User: The target is the HipA-like C-terminal domain-containing protein from Lachnospiraceae, and the binder is a nanobody. Residues are numbered sequentially along each chain.
Target sequence: MLPKIEIGPEYLVMESGTSDGTQIKYFKDNNWYKIDRYGGEGQVEELASDILTLTNLPDKDYVKYSQIKINDEFGCMSENFLQPNESFITLYRLYSNIQGGDLATVTARMDYDEAIDYVLEFMDKNAKVDLREYLANTFAMDALILNEDRHFNNLGLIYDGERFRPAPIFDNGKSLFVGNKRYSQEKAMTENKKKAFAKAFSGSFDLNDSYLRKYRSFEFDYDRIESFLKEKISGEDTVYDRLYSLIGVIKL
Starting nanobody: EVQLVESGGGTVQPGGSLRLSCEVSGTSGRINIMGWDRQAPGKQRELVATIFQKVLPNYADSVKGRFAISRDKDKNTVYLEMNNLKPEDTAVYYCDVEVFASALGASIRSWGQGTQVTVSS

Here is the predicted structure of the unmutated complex.
Amino acid sequence: MLPKIEIGPEYLVMESGTSDGTQIKYFKDNNWYKIDRYGGEGQVEELASDILTLTNLPDKDYVKYSQIKINDEFGCMSENFLQPNESFITLYRLYSNIQGGDLATVTARMDYDEAIDYVLEFMDKNAKVDLREYLANTFAMDALILNEDRHFNNLGLIYDGERFRPAPIFDNGKSLFVGNKRYSQEKAMTENKKKAFAKAFSGSFDLNDSYLRKYRSFEFDYDRIESFLKEKISGEDTVYDRLYSLIGVIKL
Amino acid sequence: EVQLVESGGGTVQPGGSLRLSCEVSGTSGRINIMGWDRQAPGKQRELVATIFQKVLPNYADSVKGRFAISRDKDKNTVYLEMNNLKPEDTAVYYCDVEVFASALGASIRSWGQGTQVTVSS
């Protein structure tokens, strides 16, 4: 039985220039609440962060999500990861502020490895922050869960008044075929895997992951992950069932 | 709702100076980026200056070395010091802000009503 909360409209976070695909969000008592858009986003957020708890990645380097019902809608909750004196900015926004222009458009014209290096060099020069480990860890997670919505607005930095540092890994909800109209539970996972594409740099999760692989600071323990998932699978095509099947493919 | 109150515009001679200010209120989120745009008659709005928190000021090439953006330490107020003003600086100057509540929150962009700057002899 999922936890439930009733949240009034005064806690709604309003977005100017809202684009399609954004989730409804509330901020209350230092917690974020996101309502599912396609269904399953909250489950994926919880699952993705639960998988990271099975690794040696420090807790501070990812956001922990919990599935919850918000005003009778499915979603998830997470604690605000900013301290009172800290500010958050996405790579997309920081690039626009410093360079003027659209980071997604600029990098889309480059080969994927050039695009990755461009971003790394830009942030090193202009924010004095080394993103190699941050991107390596993020790409590793994205490749595991087939995250189709990793873009420059869910990659970010924290500013503490003196220095920039990478944000924790966050916003993993459009993974494991959530919102993917080409997915079919009637087809083998080997076939379905071919229908998921990375959004930034290359369309290949494996190419993105391999390029920075040596900078990754943790490893997945697939046996431990499978044991965890066995407690959760139901045979009803949940995100747990999808990941369990996907791990089987990866281990081949 | 975010509200912006601009002040400090006016008419000056070429070579003169003005200081614009913009006070921002009505936000529950931390203001991360503040800045100034301008629009001259018959021209497109253009970026003049931005600042992230109190660091990383950025300027349009046409104003570098003449304009300085800064932010008050304890207030949500942004300033634009405009020195060595030229007739081509004549425009309506708009304050803009971008508010982030956190990584999971939306950014909210808001602009003020503008303040007129006229540089003429």

Reply: One caution applies throughout: the complexes are computer models and the binding effects are predictions scored from them, so nothing here is measured.

User: Would you be able to tell me whether G29L + N32D + A101L + S102A, two edits in CDR1 and two in CDR3, damages the interface between this binder and the target?

Reply: No, it likely benefits binding, and all four edits carry forward as the running best. In the starting design, G29 has no steady contact, while L29 rests against the target's F27 and W32. A101 touches W32; L101 reaches V13 as well. S102 gives up a hydrogen bond to W32, but A102 settles against F81 and F88. D32 keeps N32's hydrogen bond to the backbone of F88 and loses the one to S87. A plausible reason is the extra nonpolar surface on a largely nonpolar patch, though the edits aren't separated.

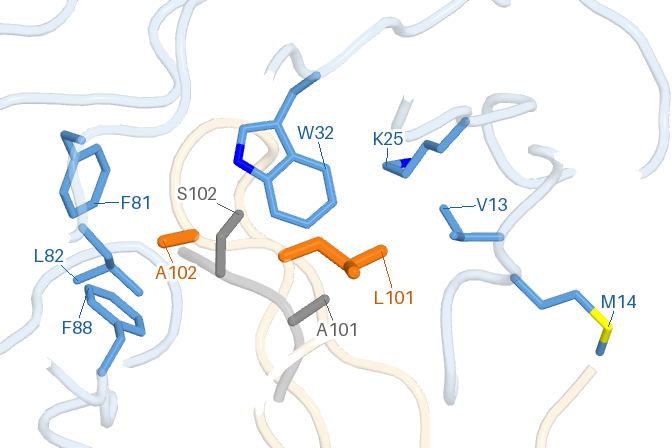
A101L and S102A near the target's V13, W32, F81 and F88, with the old side chains in gray, the new ones in orange and the target's residues in blue. Throughout, dashed lines are the polar contacts of just the one model drawn; only those that persist from model to model count as bonds in the text.

User: Would you keep the L104T candidate or drop it? That position is in CDR3.

Reply: Drop it; binding is predicted to suffer. L104 in the running best lies against the target's K25, W32 and K34. T104 still touches both lysines but loses W32. The shorter, more polar side chain probably gives up useful nonpolar contact with that tryptophan, and new touches by neighboring binder residues don't make up for it. L104 stays.

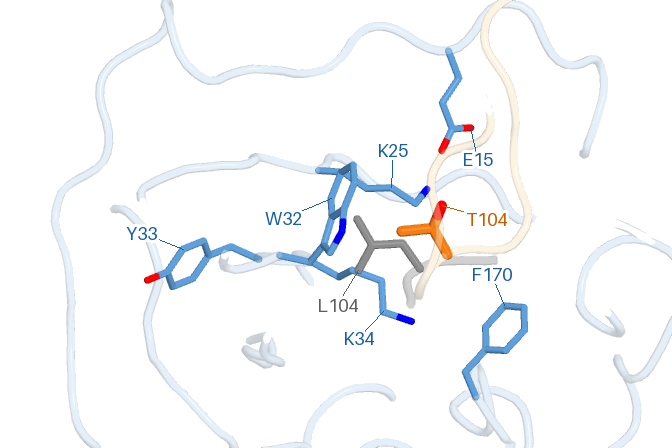
L104T beside the target's K25, W32 and K34.

User: Is D32V + N58S + F100V + L101Y an improvement over the running best for binding the target? It touches all three CDRs.

Reply: No, it's a predicted step backward, so the running best is unchanged. V32 can't make D32's hydrogen bond to the backbone of F88. S58 keeps N58's hydrogen bond to the backbone of N97 but not the surrounding contact. V100 holds on to F88 alone, where F100 also meets I89, T90 and R93. Y101 still touches V13 and W32, as L101 does. Smaller side chains at 58 and 100 likely leave less contact, but the group can't show which edit costs most.

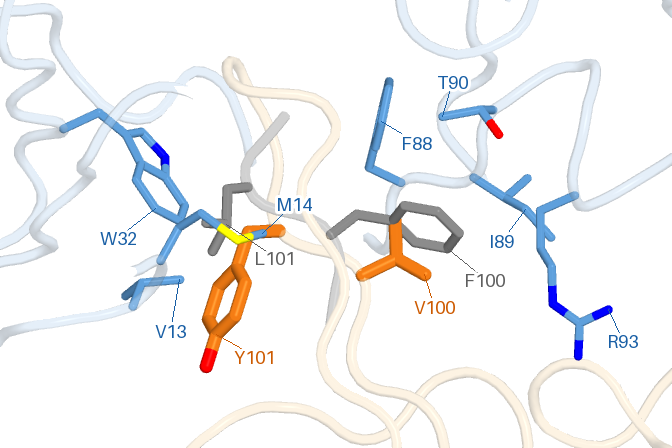
F100V and L101Y near the target's V13, W32, F88, I89, T90 and R93.

User: Does F52H, a single edit in CDR2, weaken the interaction between the binder and the target?

Reply: Yes, it is predicted to weaken the interaction by a large margin. F52 sits among the target's S87, F88, I89, Y159 and F164. With H52, the model no longer settles on a trustworthy placement, so there are no new contacts to read. Histidine is more polar than phenylalanine, which probably suits this mostly nonpolar setting poorly. F52 stays.

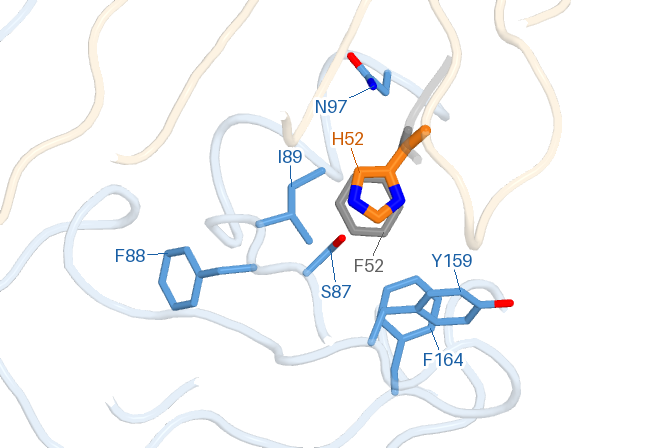
F52H laid onto the earlier design's pose, with the target's S87, F88, I89, Y159 and F164.

User: Give me a call on T50H + Q53F + E98W + A102E: keep, cut, or indifferent?

Reply: Cut; binding is expected to worsen greatly. In the running best, Q53 hydrogen-bonds to S87 and touches Y159, E98 forms a salt bridge with R93, and A102 lies against F81 and F88. T50 has only marginal contact with R93 and N97. The model gives no dependable placement for the edited candidate. One likely cost is E98W, since tryptophan has no charge to pair with R93, but four edits together leave the blame unassigned.

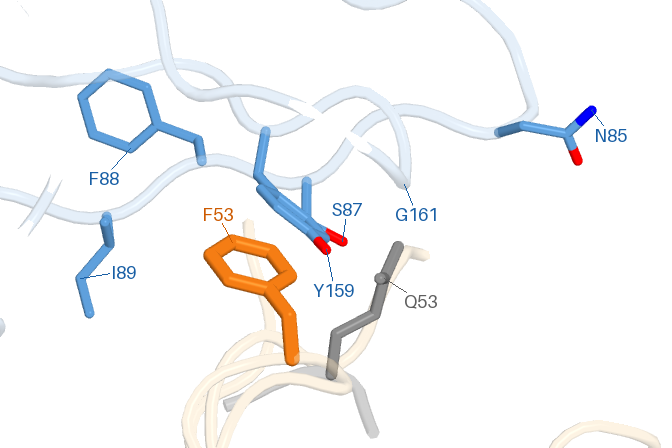
Q53F laid onto the earlier design's pose, near the target's S87, I89 and Y159.

User: Back to position 104: does L104K damage the interface between this binder and the target?

Reply: Yes, binding likely suffers, and heavily. L104 lies against K25, W32 and K34, and two of those target residues are lysines. K104 adds another positive charge beside them, so repulsion is the likely problem. The model finds no reliable placement for this candidate, and L104 remains in the running best.

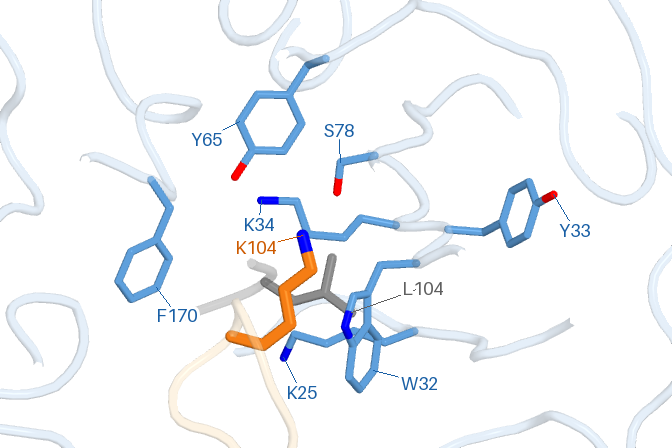
L104K near the target's K25, W32 and K34.

User: Would you keep E98D + F100L + S107R, all in CDR3, or drop it?

Reply: Drop it; the prediction is weaker binding. D98 retains the salt bridge to R93, so the shorter acid still pairs there. L100 keeps F88 and I89 but loses F100's contact with T90 and R93. At 107, a backbone-to-backbone hydrogen bond with S16 disappears, and R107 comes near R93. Two positive charges close together are a plausible penalty, though the three edits aren't tested apart here. The running best stands.

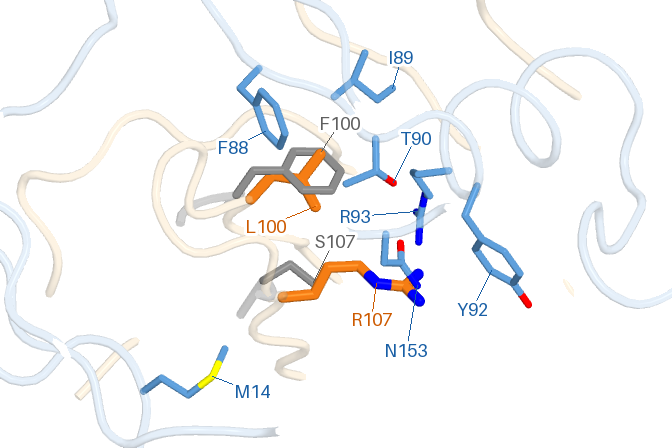
F100L and S107R near the target's F88, I89, T90 and R93.

User: Is L104V an improvement over the running best for binding the target?

Reply: No, it's a large predicted step backward. Valine is nonpolar like leucine, only smaller, yet the model loses its confident placement against K25, W32 and K34. The contacts don't explain why so mild an edit should cost so much. L104 stays.

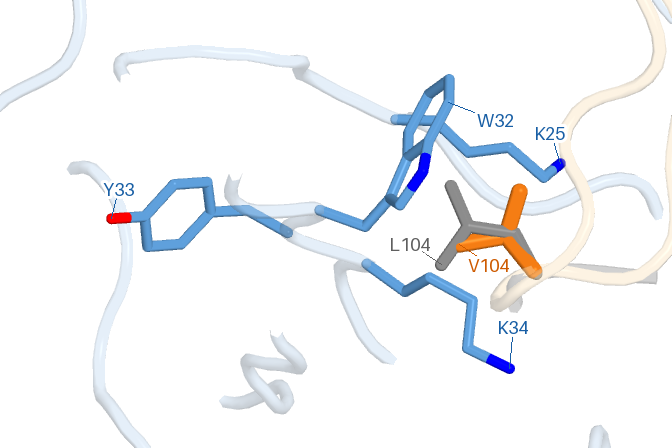
L104V near the target's K25, W32 and K34.

User: Does D32S + T50D + F52R + E98F weaken the interaction between the binder and the target?

Reply: Yes, the predicted loss is large. The running best has D32 hydrogen-bonded to the backbone of F88, F52 set among S87, F88, I89, Y159 and F164, and E98 paired with R93; T50 contributes little. No trustworthy placement survives the edits. R52 would put a charge where an aromatic ring meets mostly nonpolar residues, a likely contributor, but the candidate can't isolate it. None of the four is carried forward.

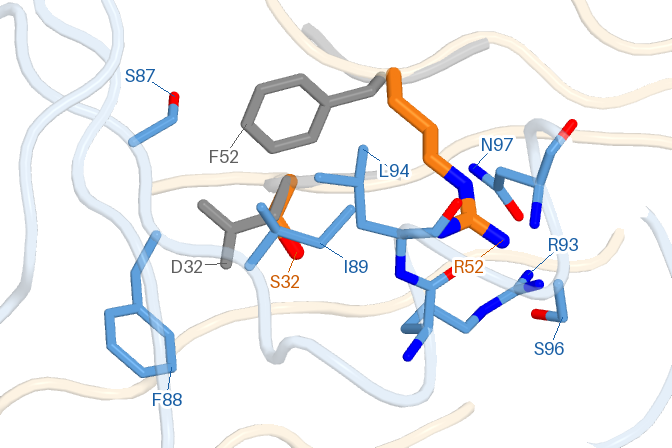
D32S and F52R laid onto the earlier design's pose, near the target's S87, F88, I89 and N97.

User: Give me a call on S28P + F52W + A103L: keep, cut, or indifferent?

Reply: Cut; binding is predicted to worsen sharply. S28 has no steady contact with the target. F52 holds its mostly nonpolar site, and A103 touches W32 and F81 while its backbone hydrogen-bonds to Y65. The edited candidate has no dependable placement. W52 and L103 are both bulkier than what they replace, so crowding is a reasonable guess, with no way to say at which position. The running best is unchanged.

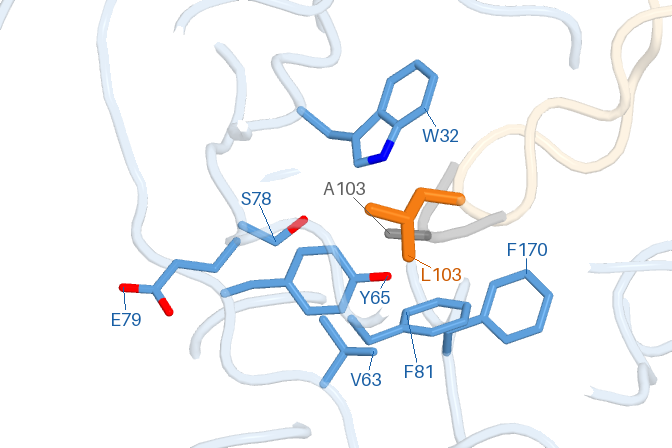
A103L near the target's W32, Y65 and F81.

User: Would you be able to tell me whether Q53D, a lone edit in CDR2, damages the interface?

Reply: No, it likely benefits binding, and by a large margin. D53 becomes part of the running best. The listed contacts hardly differ: like Q53, D53 hydrogen-bonds to the target's S87 and touches Y159. Elsewhere, the binder's D32 now also touches F88. The edit swaps a neutral side chain for a shorter, negatively charged one, but these contacts don't explain the size of the gain.

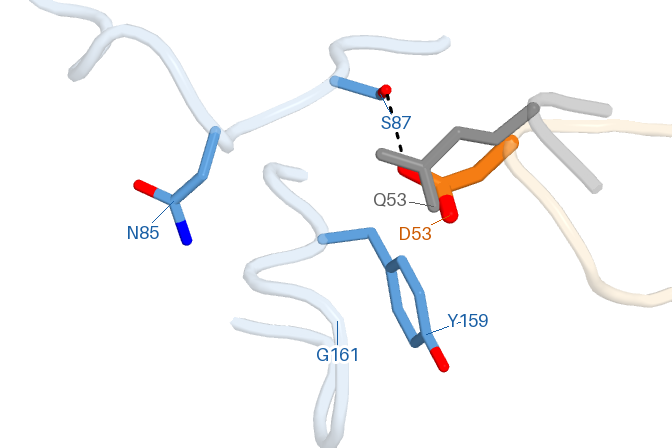
Q53D near the target's S87 and Y159.

User: Would you keep F100L on its own or drop it?

Reply: Drop it; binding is predicted to suffer badly. This isolates an edit seen earlier in a group. L100 still meets the target's F88 and I89, but F100's contact with T90 and R93 is gone. Leucine is nonpolar but lacks the aromatic ring, so the ring's broader reach probably matters here. Some neighboring contacts, such as D32 against F88, also disappear. F100 stays.

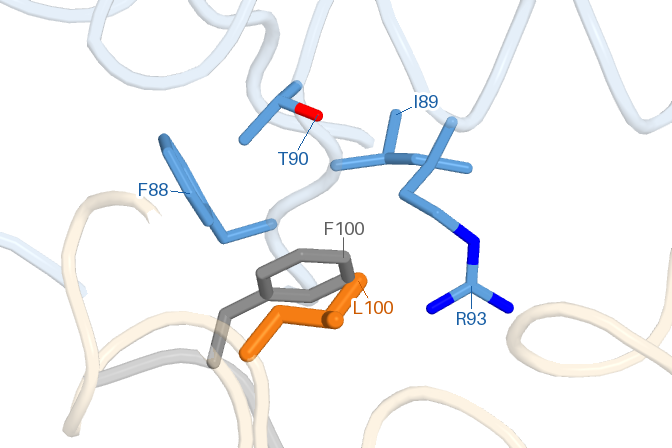
F100L near the target's F88, I89, T90 and R93.

User: Is D53R + V55T + F100W an improvement over the running best for binding the target?

Reply: No, it's predicted to be a major step backward. R53 keeps the hydrogen bond to S87 and the contact with Y159, and adds a hydrogen bond to the backbone of N85. T55 has little of V55's contact with Y159. W100 keeps F88 and T90 but loses I89 and R93. Larger aromatic bulk at 100 seems not to replace phenylalanine's fit, though the charge reversal at 53 may matter just as much. D53, V55 and F100 remain.

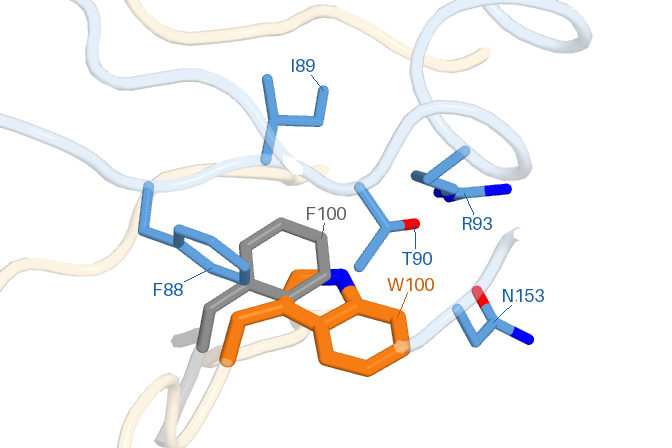
F100W near the target's F88, I89, T90 and R93.

User: Does D32F + A102I + I108W weaken the interaction between the binder and the target?

Reply: Yes, the interaction is predicted to weaken. F32 touches L82, S87 and F88 but cannot make D32's hydrogen bond to the backbone of F88. I102 spreads from F81 and F88 onto W32 and L82. W108 leaves V13 for M14 and S16, with its backbone hydrogen-bonded to S16. So added nonpolar contact doesn't guarantee a better prediction; the lost polar contact at 32 may be part of the cost. The running best stays as it is.

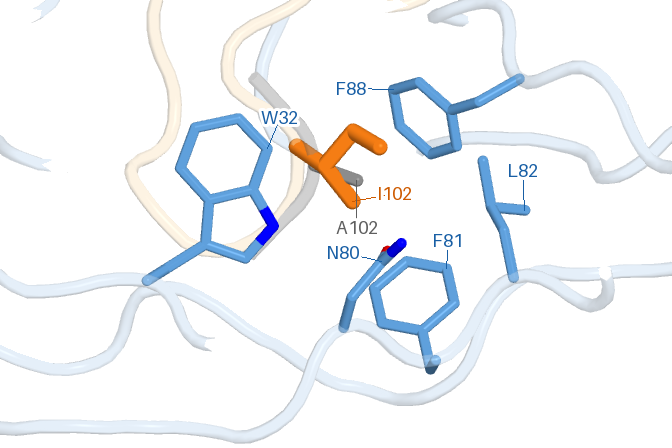
A102I near the target's W32, F81, L82 and F88.

User: Give me a call on R30P + L104S + A106D: keep, cut, or indifferent?

Reply: Keep; binding is predicted to improve, and all three edits join the running best. R30 makes only marginal contact with E86 and S87, and P30 does little more. S104 keeps K25 but loses L104's contact with W32 and K34. D106 still touches M14, as A106 does, and now forms a salt bridge with K25. That pairing of opposite charges is the likeliest source of the gain, but A106D isn't tested alone. Nearby, A103 shifts its backbone hydrogen bond from Y65 to K34.

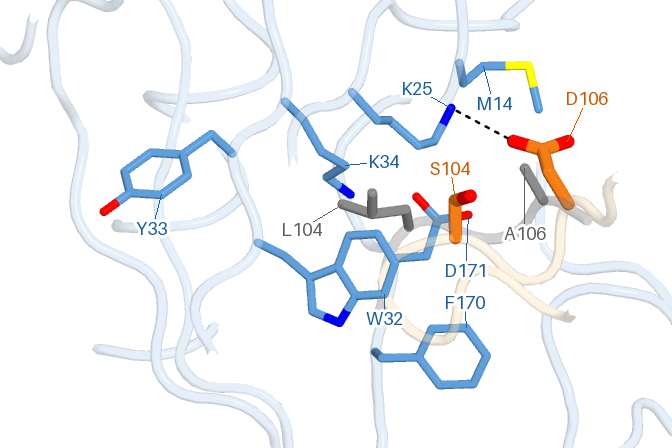
L104S and A106D near the target's M14, K25, W32 and K34.

User: Does D53L + S104L + G105F damage the interface between this binder and the target?

Reply: Yes, binding likely suffers severely. L53 still touches S87 and Y159 but loses D53's hydrogen bond to S87. L104 regains W32 and keeps K25, adding a backbone hydrogen bond to K25. F105 lies against F88, N153 and F170, where G105 has only slight contact. The extra nonpolar contact doesn't rescue the candidate. Losing the polar group at 53 is a plausible cause, but the edits come as a set. The running best is kept.

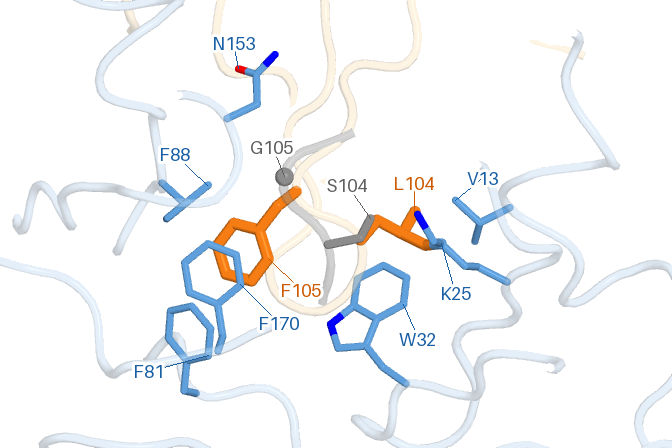
S104L and G105F near the target's K25, W32, F88, N153 and F170.

User: Which design is the overall best, then?

Reply: It is the running best after R30P + L104S + A106D, which also carries G29L, N32D, A101L, S102A and Q53D. It is predicted to bind far better than the starting nanobody.
Final nanobody: EVQLVESGGGTVQPGGSLRLSCEVSGTSLPIDIMGWDRQAPGKQRELVATIFDKVLPNYADSVKGRFAISRDKDKNTVYLEMNNLKPEDTAVYYCDVEVFLAASGDSIRSWGQGTQVTVSS

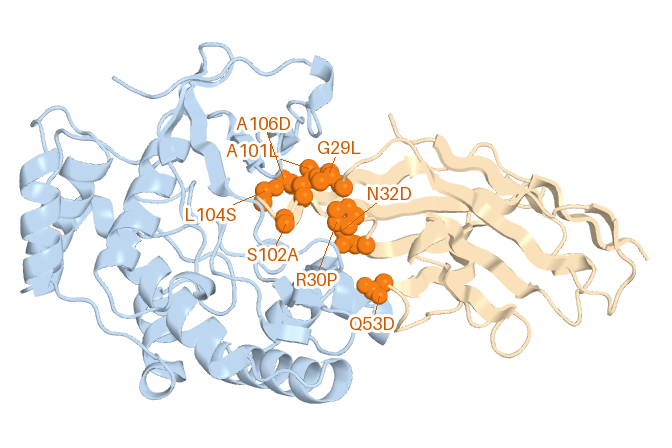
The whole final complex, with the target in pale blue, the binder in pale orange and the side chains that differ from the start as orange spheres.

User: What does this target want from a binder?

Reply: The predictions favor phenylalanine at binder positions 52 and 100, which meet the target's F88 and I89. F52H and F100L each cost a lot alone, and the other replacements there appear only in losing groups.

Around that core, they favor acids. D53, beside S87 and Y159, has the clearest support, as a large gain from a single edit. E98 pairs with R93, D32 hydrogen-bonds to the backbone of F88, and D106 pairs with K25, but the evidence for these comes from grouped edits.

L29 and L101 suit the nonpolar surface around W32, and small A102 fits by F81 and F88, again on grouped evidence. Position 104 depends on context: threonine, valine and lysine all lose to leucine, while serine succeeds alongside D106.

What to avoid is a positive charge at 104, near K25 and K34, and trading F52 or F100 for another side chain. Bulk added at 102, 103 or 105 appears only in losing groups, so caution there is sensible but unproven. More contact alone is not a reliable guide to a better prediction.